A tyrosine on a helix of the target, a PH domain-containing protein, sits at the centre of this binding site, surrounded by the heavy-chain loops of an antibody Fv. All structures and binding effects described here are predicted by computation, and none has been measured.

Target sequence: MLTKEEKAWVKKLQKVLDECPSERLGFFTIGDPDVSIYDKTNEVDFDATVDLPVSIYEHDAELGSIRFPSNVHSVSG

Starting antibody: VH: QVQLVQSGAEVKKPGASVKVSCKASGYTSTYGRINWMRQAPGQGLEWMGWINLRKGKTTYADKFQGRVTFTLDTSISTAYMELSRLRSDDTAVYYCAREEFDPRTGAKLIEIWGQGTLVTVSS VL: DVVMTQSPLSLPVTLGQPASISCRSSQSLDEVITTTQLHWYLQKPGQSPQLLIYLISKRASGVPDRFSGSGSGTDFTLKISRVEAEDVGVYYCMQNVHNRPTFGQGTKLEIK

Folding the sequences together gives this model.
Amino acid sequence: MLTKEEKAWVKKLQKVLDECPSERLGFFTIGDPDVSIYDKTNEVDFDATVDLPVSIYEHDAELGSIRFPSNVHSVSG
Amino acid sequence: QVQLVQSGAEVKKPGASVKVSCKASGYTSTYGRINWMRQAPGQGLEWMGWINLRKGKTTYADKFQGRVTFTLDTSISTAYMELSRLRSDDTAVYYCAREEFDPRTGAKLIEIWGQGTLVTVSS
Amino acid sequence: DVVMTQSPLSLPVTLGQPASISCRSSQSLDEVITTTQLHWYLQKPGQSPQLLIYLISKRASGVPDRFSGSGSGTDFTLKISRVEAEDVGVYYCMQNVHNRPTFGQGTKLEIK
């Protein structure tokens, strides 16, 4: 159960995310603390047979990253 | 194993153009970039630009914009660099090198280099 | 473009002694970008450059552990714990953070 402080922090973060200034920002992670930001404007042109990070590199679509306080894990669903 | 083999040395007069070839041998991927660098005698490495192997998109260093053109002939796994309106200070060894991306680490590595092509521009 | 500045430009070293090469970038290489594309190359006499260290501190395949890299932000260092005769050549730092690589001026390592 989140503490009062943790809950407040999560709400602040969600508010910032809701204020995202554009529709072109895409996000992905590889299981480290860093969430990568890319330009998804032309993502329909990405080769579906390659992993997303490779497509982003190929299309020069890298924009930056956001560092989370711990690893951002991915789990199979 | 991938190797990059460049065309032979060239001697040119000022005002001419030169076209250097860079042929990949061994396994070749359709992803990545060929970067071009040059090195004047006794000087350091200077990046000139790259060409994307998949679609042939190019980026040129500002210094060479308007004088250099990169092309690909994918049927023979060969990249080309053409430099026009040559000057004596274009005398250098020209290198091609393959940039690859490692999605596990995020590294953009320029690891495989051609042997270099000496271009001499003299009046 | 990001300017990379190396020091020293000439580095005479006695065999078996340590060597250190500094590389400074004109802007931070890691402020908004998480993967710091800062690499080191060695160009031995008469050869093409070869990758030595990548991502600040990772050794390329076949590179001895006497080579190490460190740094962050704008300041990066290559160290050789004990210089050997085969280490002679010109060392370059290079950044590729924004897909526009730039090289330092080079540091010529010589045995004195």

The prefixes H: and L: mark the antibody's heavy and light chains, and target residues have no prefix. Numbering runs sequentially along each chain rather than following an antibody scheme. The central tyrosine is Y57, contacted at the start by H:R33, H:E99, H:F101 and H:K108. Nearby lie the nonpolar P53 and V54 and the acidic D47, E58, D60 and E62. Each mutant is compared with the parent sequence, meaning the best design up to that point.

## Mutant 1

Problem: What does H:E100→D, in CDR-H3, do to the interface?

Solution: Computed binding stays about level, and the parent sequence is kept. Glutamate only grazes Y57, and so does the shorter aspartate. With the charge preserved and so little contact at stake, there is probably little to disturb.

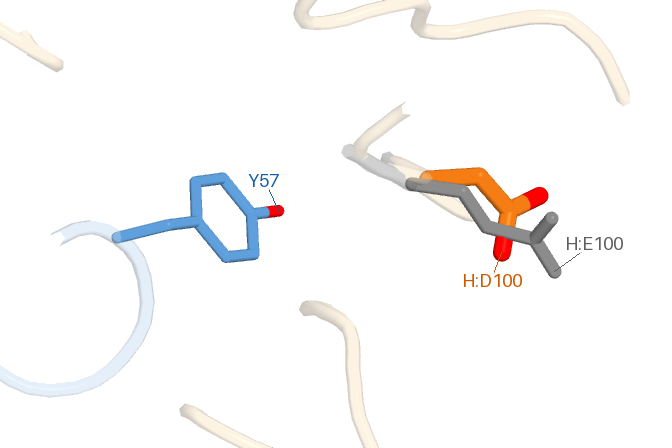
H:E100→D is shown near Y57, with the old side chain in gray, the new one in orange and the target in blue. Each close-up shows one of several predicted models, with close polar atoms joined by dashes; only those that persist from model to model count as bonds in the text.

## Mutant 2

Problem: How does the antibody fare with H:F101→D, one position further along CDR-H3?

Solution: It is less likely to bind, by the model, and the change is dropped. Phenylalanine rests against P53, V54 and Y57, whereas the aspartate mutant cannot be placed on the target with confidence. A small, charged group is presumably a poor cover for this nonpolar patch.

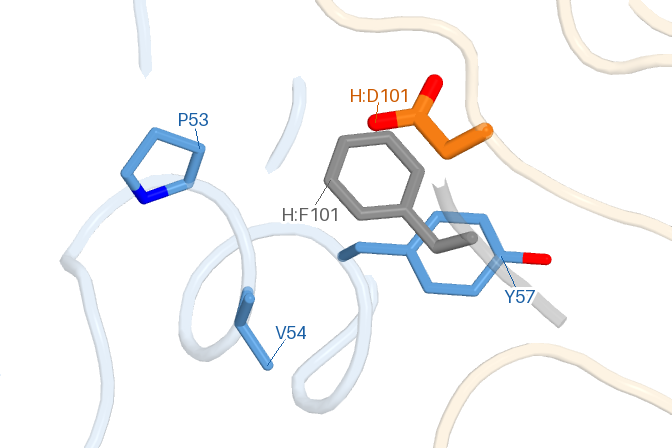
H:F101→D is shown with P53, V54 and Y57.

## Mutant 3

Problem: What follows from L:V32→F/L:N96→D, in CDR-L1 and CDR-L3?

Solution: The modelled interface is about as good as before, and neither change is kept. L:V32 brushes G64 and S65, while the phenylalanine mutant forms a hydrogen bond between its backbone and that of S65. That bond does not involve the new ring. Position L:96 has no lasting target contact with either side chain.

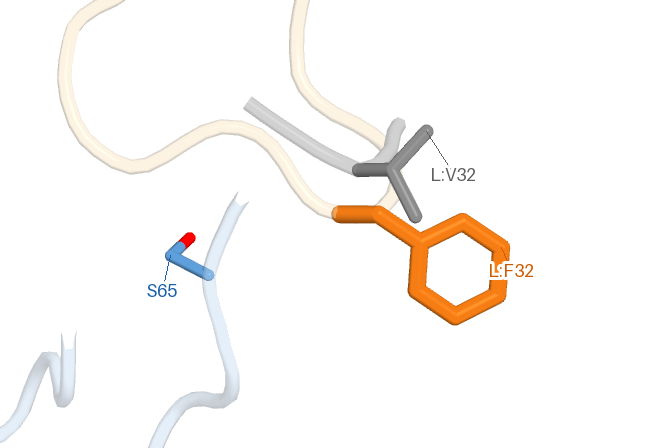
L:V32→F is shown beside S65.

## Mutant 4

Problem: What is the effect of H:R104→S, which removes a positive charge from CDR-H3?

Solution: Computed binding is essentially unchanged, so the parent sequence stands. Arginine and serine both make only glancing contact with I30, suggesting that the long side chain contributes little. Elsewhere L:I33 settles against L63 and G64, without a net benefit.

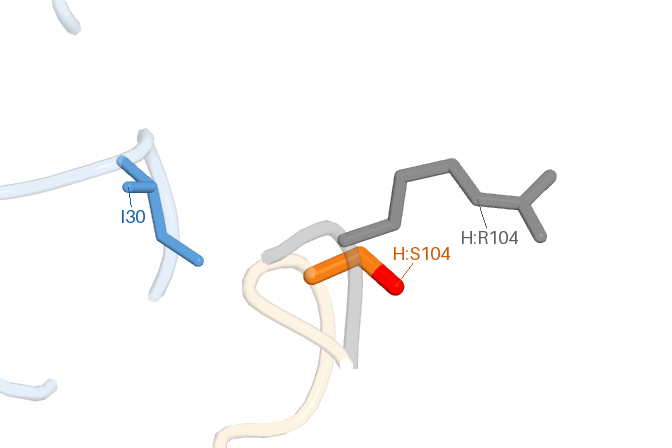
H:R104→S is shown near I30.

## Mutant 5

Problem: What happens when H:G106→L adds a side chain to CDR-H3?

Solution: Computed binding goes up, and this mutant becomes the parent sequence. Glycine has no steady contact with the target, but leucine reaches F28, on a strand, and I30, in a loop. Both are hydrophobic, so the gain plausibly comes from burying more nonpolar surface.

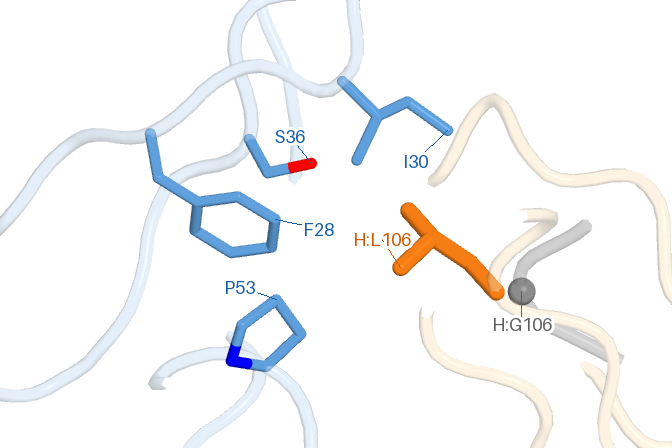
H:G106→L is shown among F28, I30, S36 and P53.

## Mutant 6

Problem: How does H:R54→H/H:E99→R, in CDR-H2 and CDR-H3, compare with the parent sequence?

Solution: The modelled interface deteriorates, and the pair is discarded. H:R54 forms a salt bridge with D47, while histidine merely skims E58. H:E99 lies against Y57 and hydrogen-bonds to it, while arginine there finds no stable partner. H:Y31 also loses contact with V54, although H:P103 and H:L106 gain contact with P53. Either lost polar interaction could explain the decline, and their effects cannot be separated.

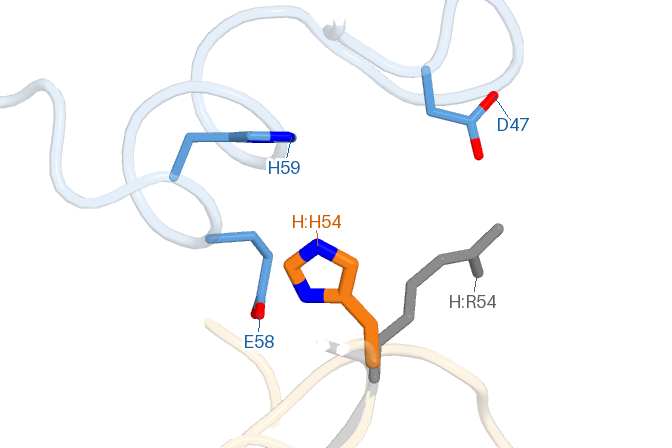
H:R54→H is shown with D47, E58 and H59.

## Mutant 7

Problem: What does H:F101→L, an exchange of aromatic for aliphatic, do?

Solution: By the model, the mutant is about as likely to bind as the parent sequence, which retains phenylalanine. Leucine covers the same P53, V54 and Y57, and H:L106 picks up contact with P53. The patch appears to accept a moderately sized hydrophobic group with or without a ring.

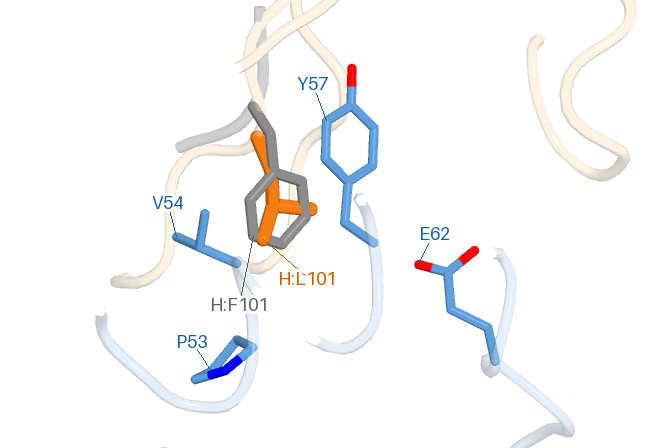
H:F101→L is shown with P53, V54, Y57 and E62.

## Mutant 8

Problem: How does the design respond to L:T36→V in CDR-L1?

Solution: It is more likely to bind, by the model, and the change is carried forward. Valine replaces threonine's hydroxyl with a methyl group while keeping a similar shape. Neither residue makes a persistent contact with the target, so the contacts do not explain the gain.

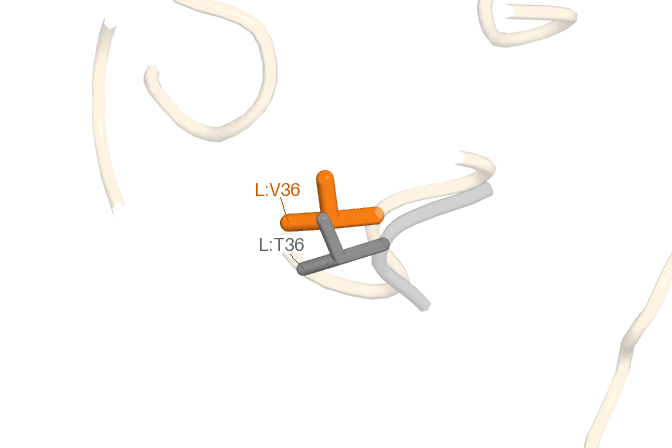
L:T36→V is shown with no target residue close enough to draw.

## Mutant 9

Problem: What results from H:F101→W, which enlarges the aromatic side chain?

Solution: Computed binding goes down sharply, and the change is rejected. Tryptophan still meets P53, V54 and Y57, but CDR-H1 loosens: H:Y31 leaves V50 and E58, and the H:G32 backbone loses its hydrogen bond to E58. New contacts from H:R54 to E58 and L:N99 to D60 do not compensate. Since leucine is tolerated, a likely reading is that the larger ring fits only by displacing neighbouring parts of the interface.

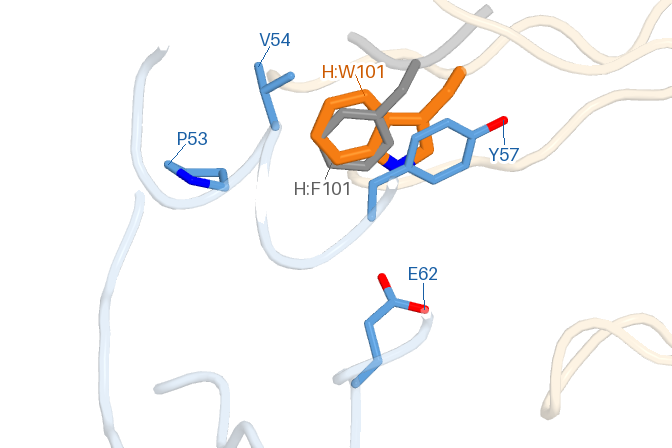
H:F101→W is shown against P53, V54, Y57 and E62.

## Mutant 10

Problem: Where does H:R33→F, in CDR-H1, leave the design?

Solution: The modelled interface deteriorates, so arginine stays. In the parent sequence it lies along Y57, hydrogen-bonds to that residue's backbone and forms a salt bridge with D60. Phenylalanine preserves only the packing. The H:G32 bond to E58 and the H:K55 contact with H59 also disappear, and the H:N52 hydrogen bond shifts to the backbone of E58. Although H:R54 gains E58 and L:N99 gains D60, arginine's polar tip seems hard to replace.

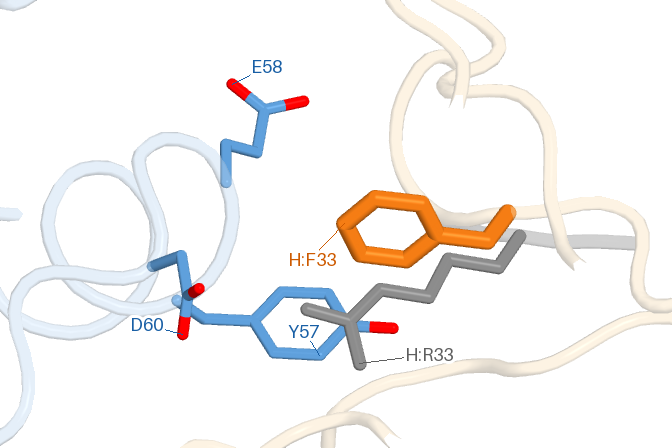
H:R33→F is shown with Y57, E58 and D60.

## Mutant 11

Problem: What comes of H:G32→A/H:K57→V, in CDR-H1 and CDR-H2?

Solution: This mutant is less likely to bind, by the model, and is set aside. Glycine's backbone hydrogen bond to E58 gives way to a faint contact from alanine. Valine loses the salt bridge that H:K57 makes with D60 and has no steady contact of its own. Meanwhile H:K55 leaves H59 and H:R54 moves against E58. Both changes remove a polar interaction, so neither can take the blame alone.

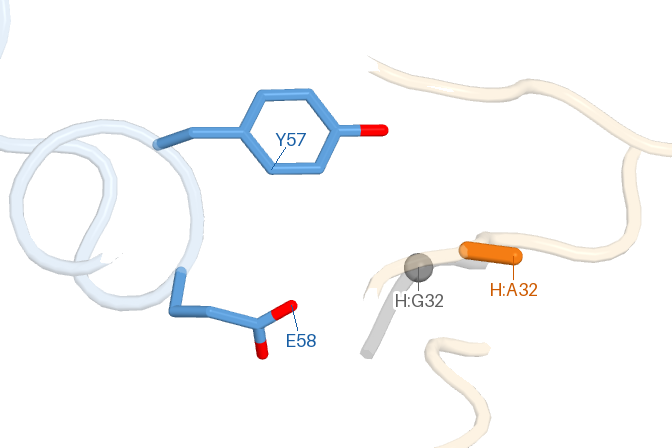
H:G32→A is shown beside Y57 and E58.

## Mutant 12

Problem: What is the outcome of H:K55→Y in CDR-H2?

Solution: Computed binding holds roughly steady, and lysine is retained. Both side chains lean on H59. This contact can apparently be supplied by either lysine's hydrocarbon stem or an aromatic ring.

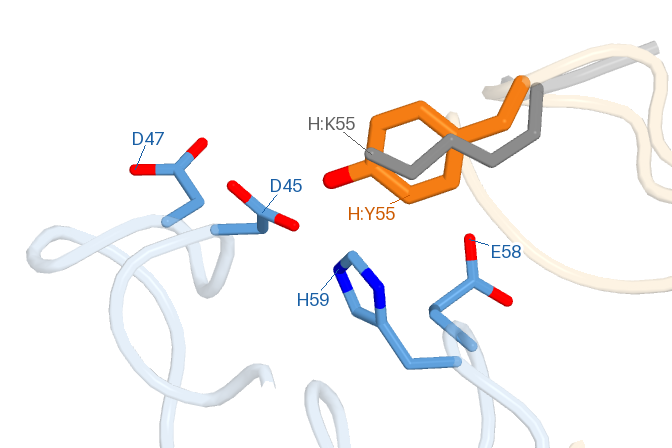
H:K55→Y is shown with D45, D47, E58 and H59.

## Mutant 13

Problem: How does the CDR-H3 pair H:F101→E/H:L106→W perform?

Solution: Computed binding goes down by a large margin, and neither change is kept. In the parent sequence, H:F101 covers P53, V54 and Y57, and H:L106 covers F28 and I30. The mutant has no reliable bound arrangement to inspect. Glutamate at H:101 recalls the unfavorable aspartate, but the bulk of tryptophan at H:106 may also contribute.

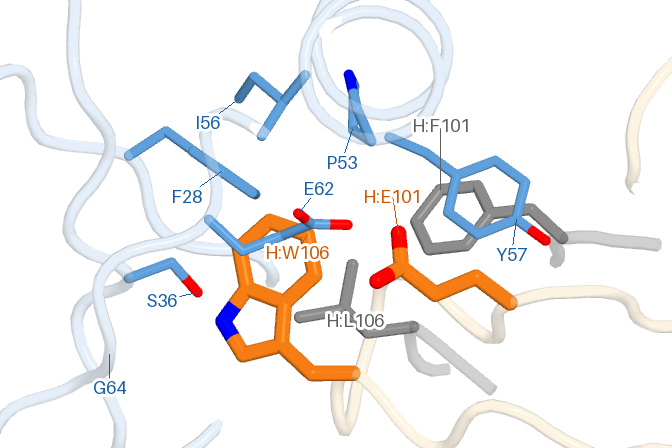
H:F101→E/H:L106→W is shown with target residues including F28, P53, Y57 and E62.

## Mutant 14

Problem: What happens when L:I33→K brings a positive charge into CDR-L1?

Solution: By the model, the antibody is less likely to bind, and isoleucine remains. It nestles against E62 and G64, whereas lysine instead makes a backbone hydrogen bond to S65. The adjacent L:T34 also loses its hydrogen bond to the target's D34. Lysine forms no salt bridge despite the nearby acids, so it seems to sacrifice packing without putting its charge to use.

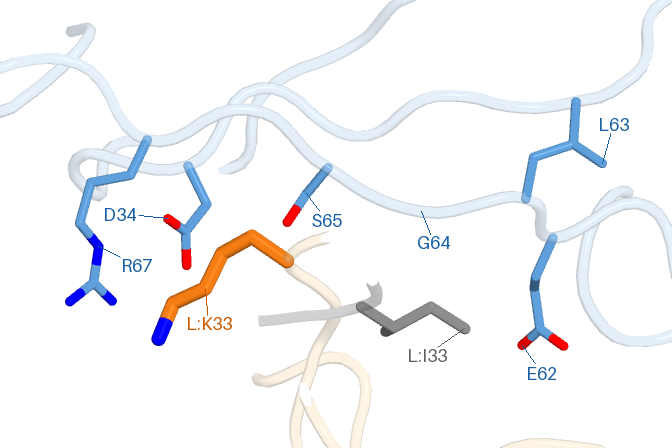
L:I33→K is shown with D34, E62, L63, G64, S65 and R67.

## Mutant 15

Problem: What does H:R33→Y/L:T34→L do across CDR-H1 and CDR-L1?

Solution: The modelled interface deteriorates, leaving the parent sequence in place. Tyrosine keeps arginine's packing and hydrogen bond with Y57 but not the salt bridge to D60, which H:K57 loses too. Leucine keeps the backbone bond to S65 and spreads over D34, S65, I66 and R67, but gives up threonine's side-chain hydrogen bonds to D34 and S65. Added contacts from L:I33 to L63 and L:N99 to D60 fall short. Losing charge pairing at D60 fits the H:R33→F result, though either change could be responsible here.

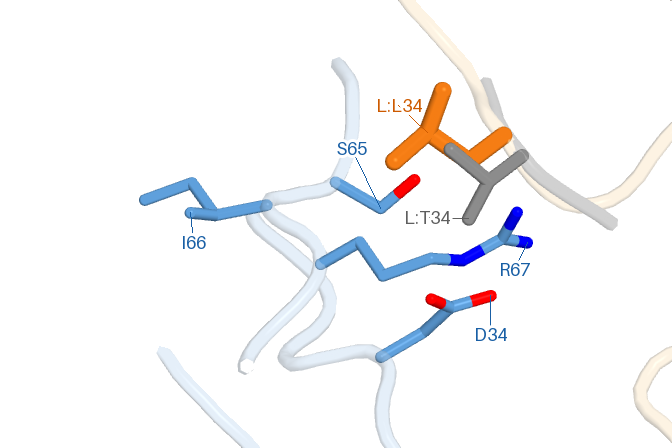
L:T34→L is shown with D34, S65, I66 and R67.

## Mutant 16

Problem: How does H:G32→K, close to the acidic E58, affect the design?

Solution: Computed binding goes down, and glycine is kept. Lysine loses the backbone hydrogen bond to E58 and makes no lasting target contact. H:N52 also loses its bond to E58 and H:K55 leaves H59, while H:R54 gains contact with E58. The alanine-containing mutant lacks the same backbone bond, suggesting that this close approach depends on glycine's small size or flexibility.

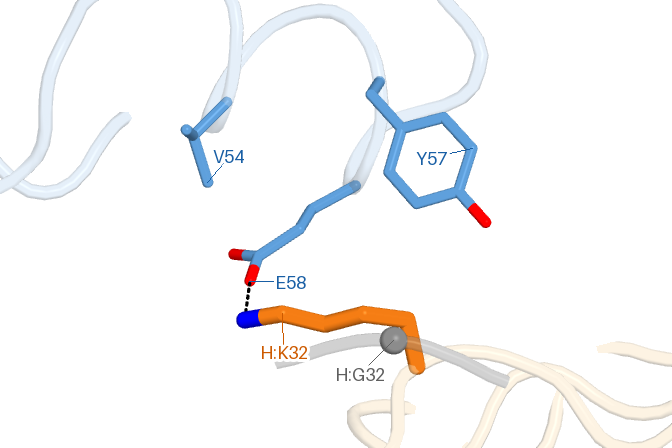
H:G32→K is shown near V54, Y57 and E58.

## Mutant 17

Problem: What is the effect of L:V32→F/L:T35→K, both in CDR-L1?

Solution: The modelled interface improves, and both changes are adopted. L:T35 has no steady target contact, whereas lysine forms salt bridges with the target's D32 and D34. L:T34 also gains packing against D34. At L:32, valine by now has the backbone bond to S65, and phenylalanine preserves it. The salt bridges are the likelier explanation, given that the earlier pair containing L:V32→F is neutral, but lysine is not tested alone.

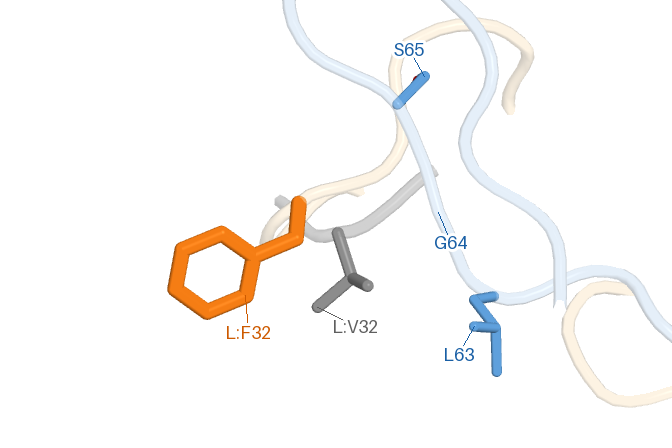
L:V32→F is shown alongside L63, G64 and S65.

## The resulting design

The best design overall carries H:G106→L/L:V32→F/L:T35→K/L:T36→V. By the model, it is far more likely to bind than the starting antibody, and its interface is predicted with moderate confidence.

Final antibody: VH: QVQLVQSGAEVKKPGASVKVSCKASGYTSTYGRINWMRQAPGQGLEWMGWINLRKGKTTYADKFQGRVTFTLDTSISTAYMELSRLRSDDTAVYYCAREEFDPRTLAKLIEIWGQGTLVTVSS VL: DVVMTQSPLSLPVTLGQPASISCRSSQSLDEFITKVQLHWYLQKPGQSPQLLIYLISKRASGVPDRFSGSGSGTDFTLKISRVEAEDVGVYYCMQNVHNRPTFGQGTKLEIK

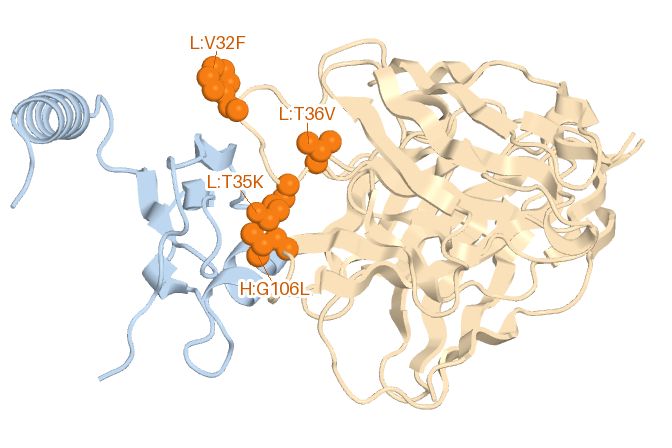
The whole final complex is shown with the target in pale blue, the antibody in pale orange and the side chains that differ from the start as orange spheres.

## What the target wants

The predictions favor a hydrophobic centre supplied by CDR-H3. Phenylalanine or leucine at H:101 covers P53, V54 and Y57, and leucine at H:106 extends that cover to F28 and I30. H:E99 adds a hydrogen bond to Y57.

Around this centre, the favored design pairs basic side chains with the target's acids: H:R33 and H:K57 with D60, H:R54 with D47, H:K108 with E62, and L:K35 with D32 and D34. Of these, only H:R33 is tested by a single change. The design also keeps glycine at H:32 for its backbone bond to E58, isoleucine at L:33, and a hydroxyl at L:34 for D34 and S65. Valine is preferred at L:36 for reasons the contacts leave open, while H:55, H:100 and H:104 tolerate the substitutions tried.

The predictions argue against an acid or tryptophan at H:101, an aromatic replacement for H:R33, and lysine at H:32 or L:33. Even on this acidic surface, added positive charge is expected to help only where it reaches a partner without disturbing existing packing or backbone hydrogen bonds.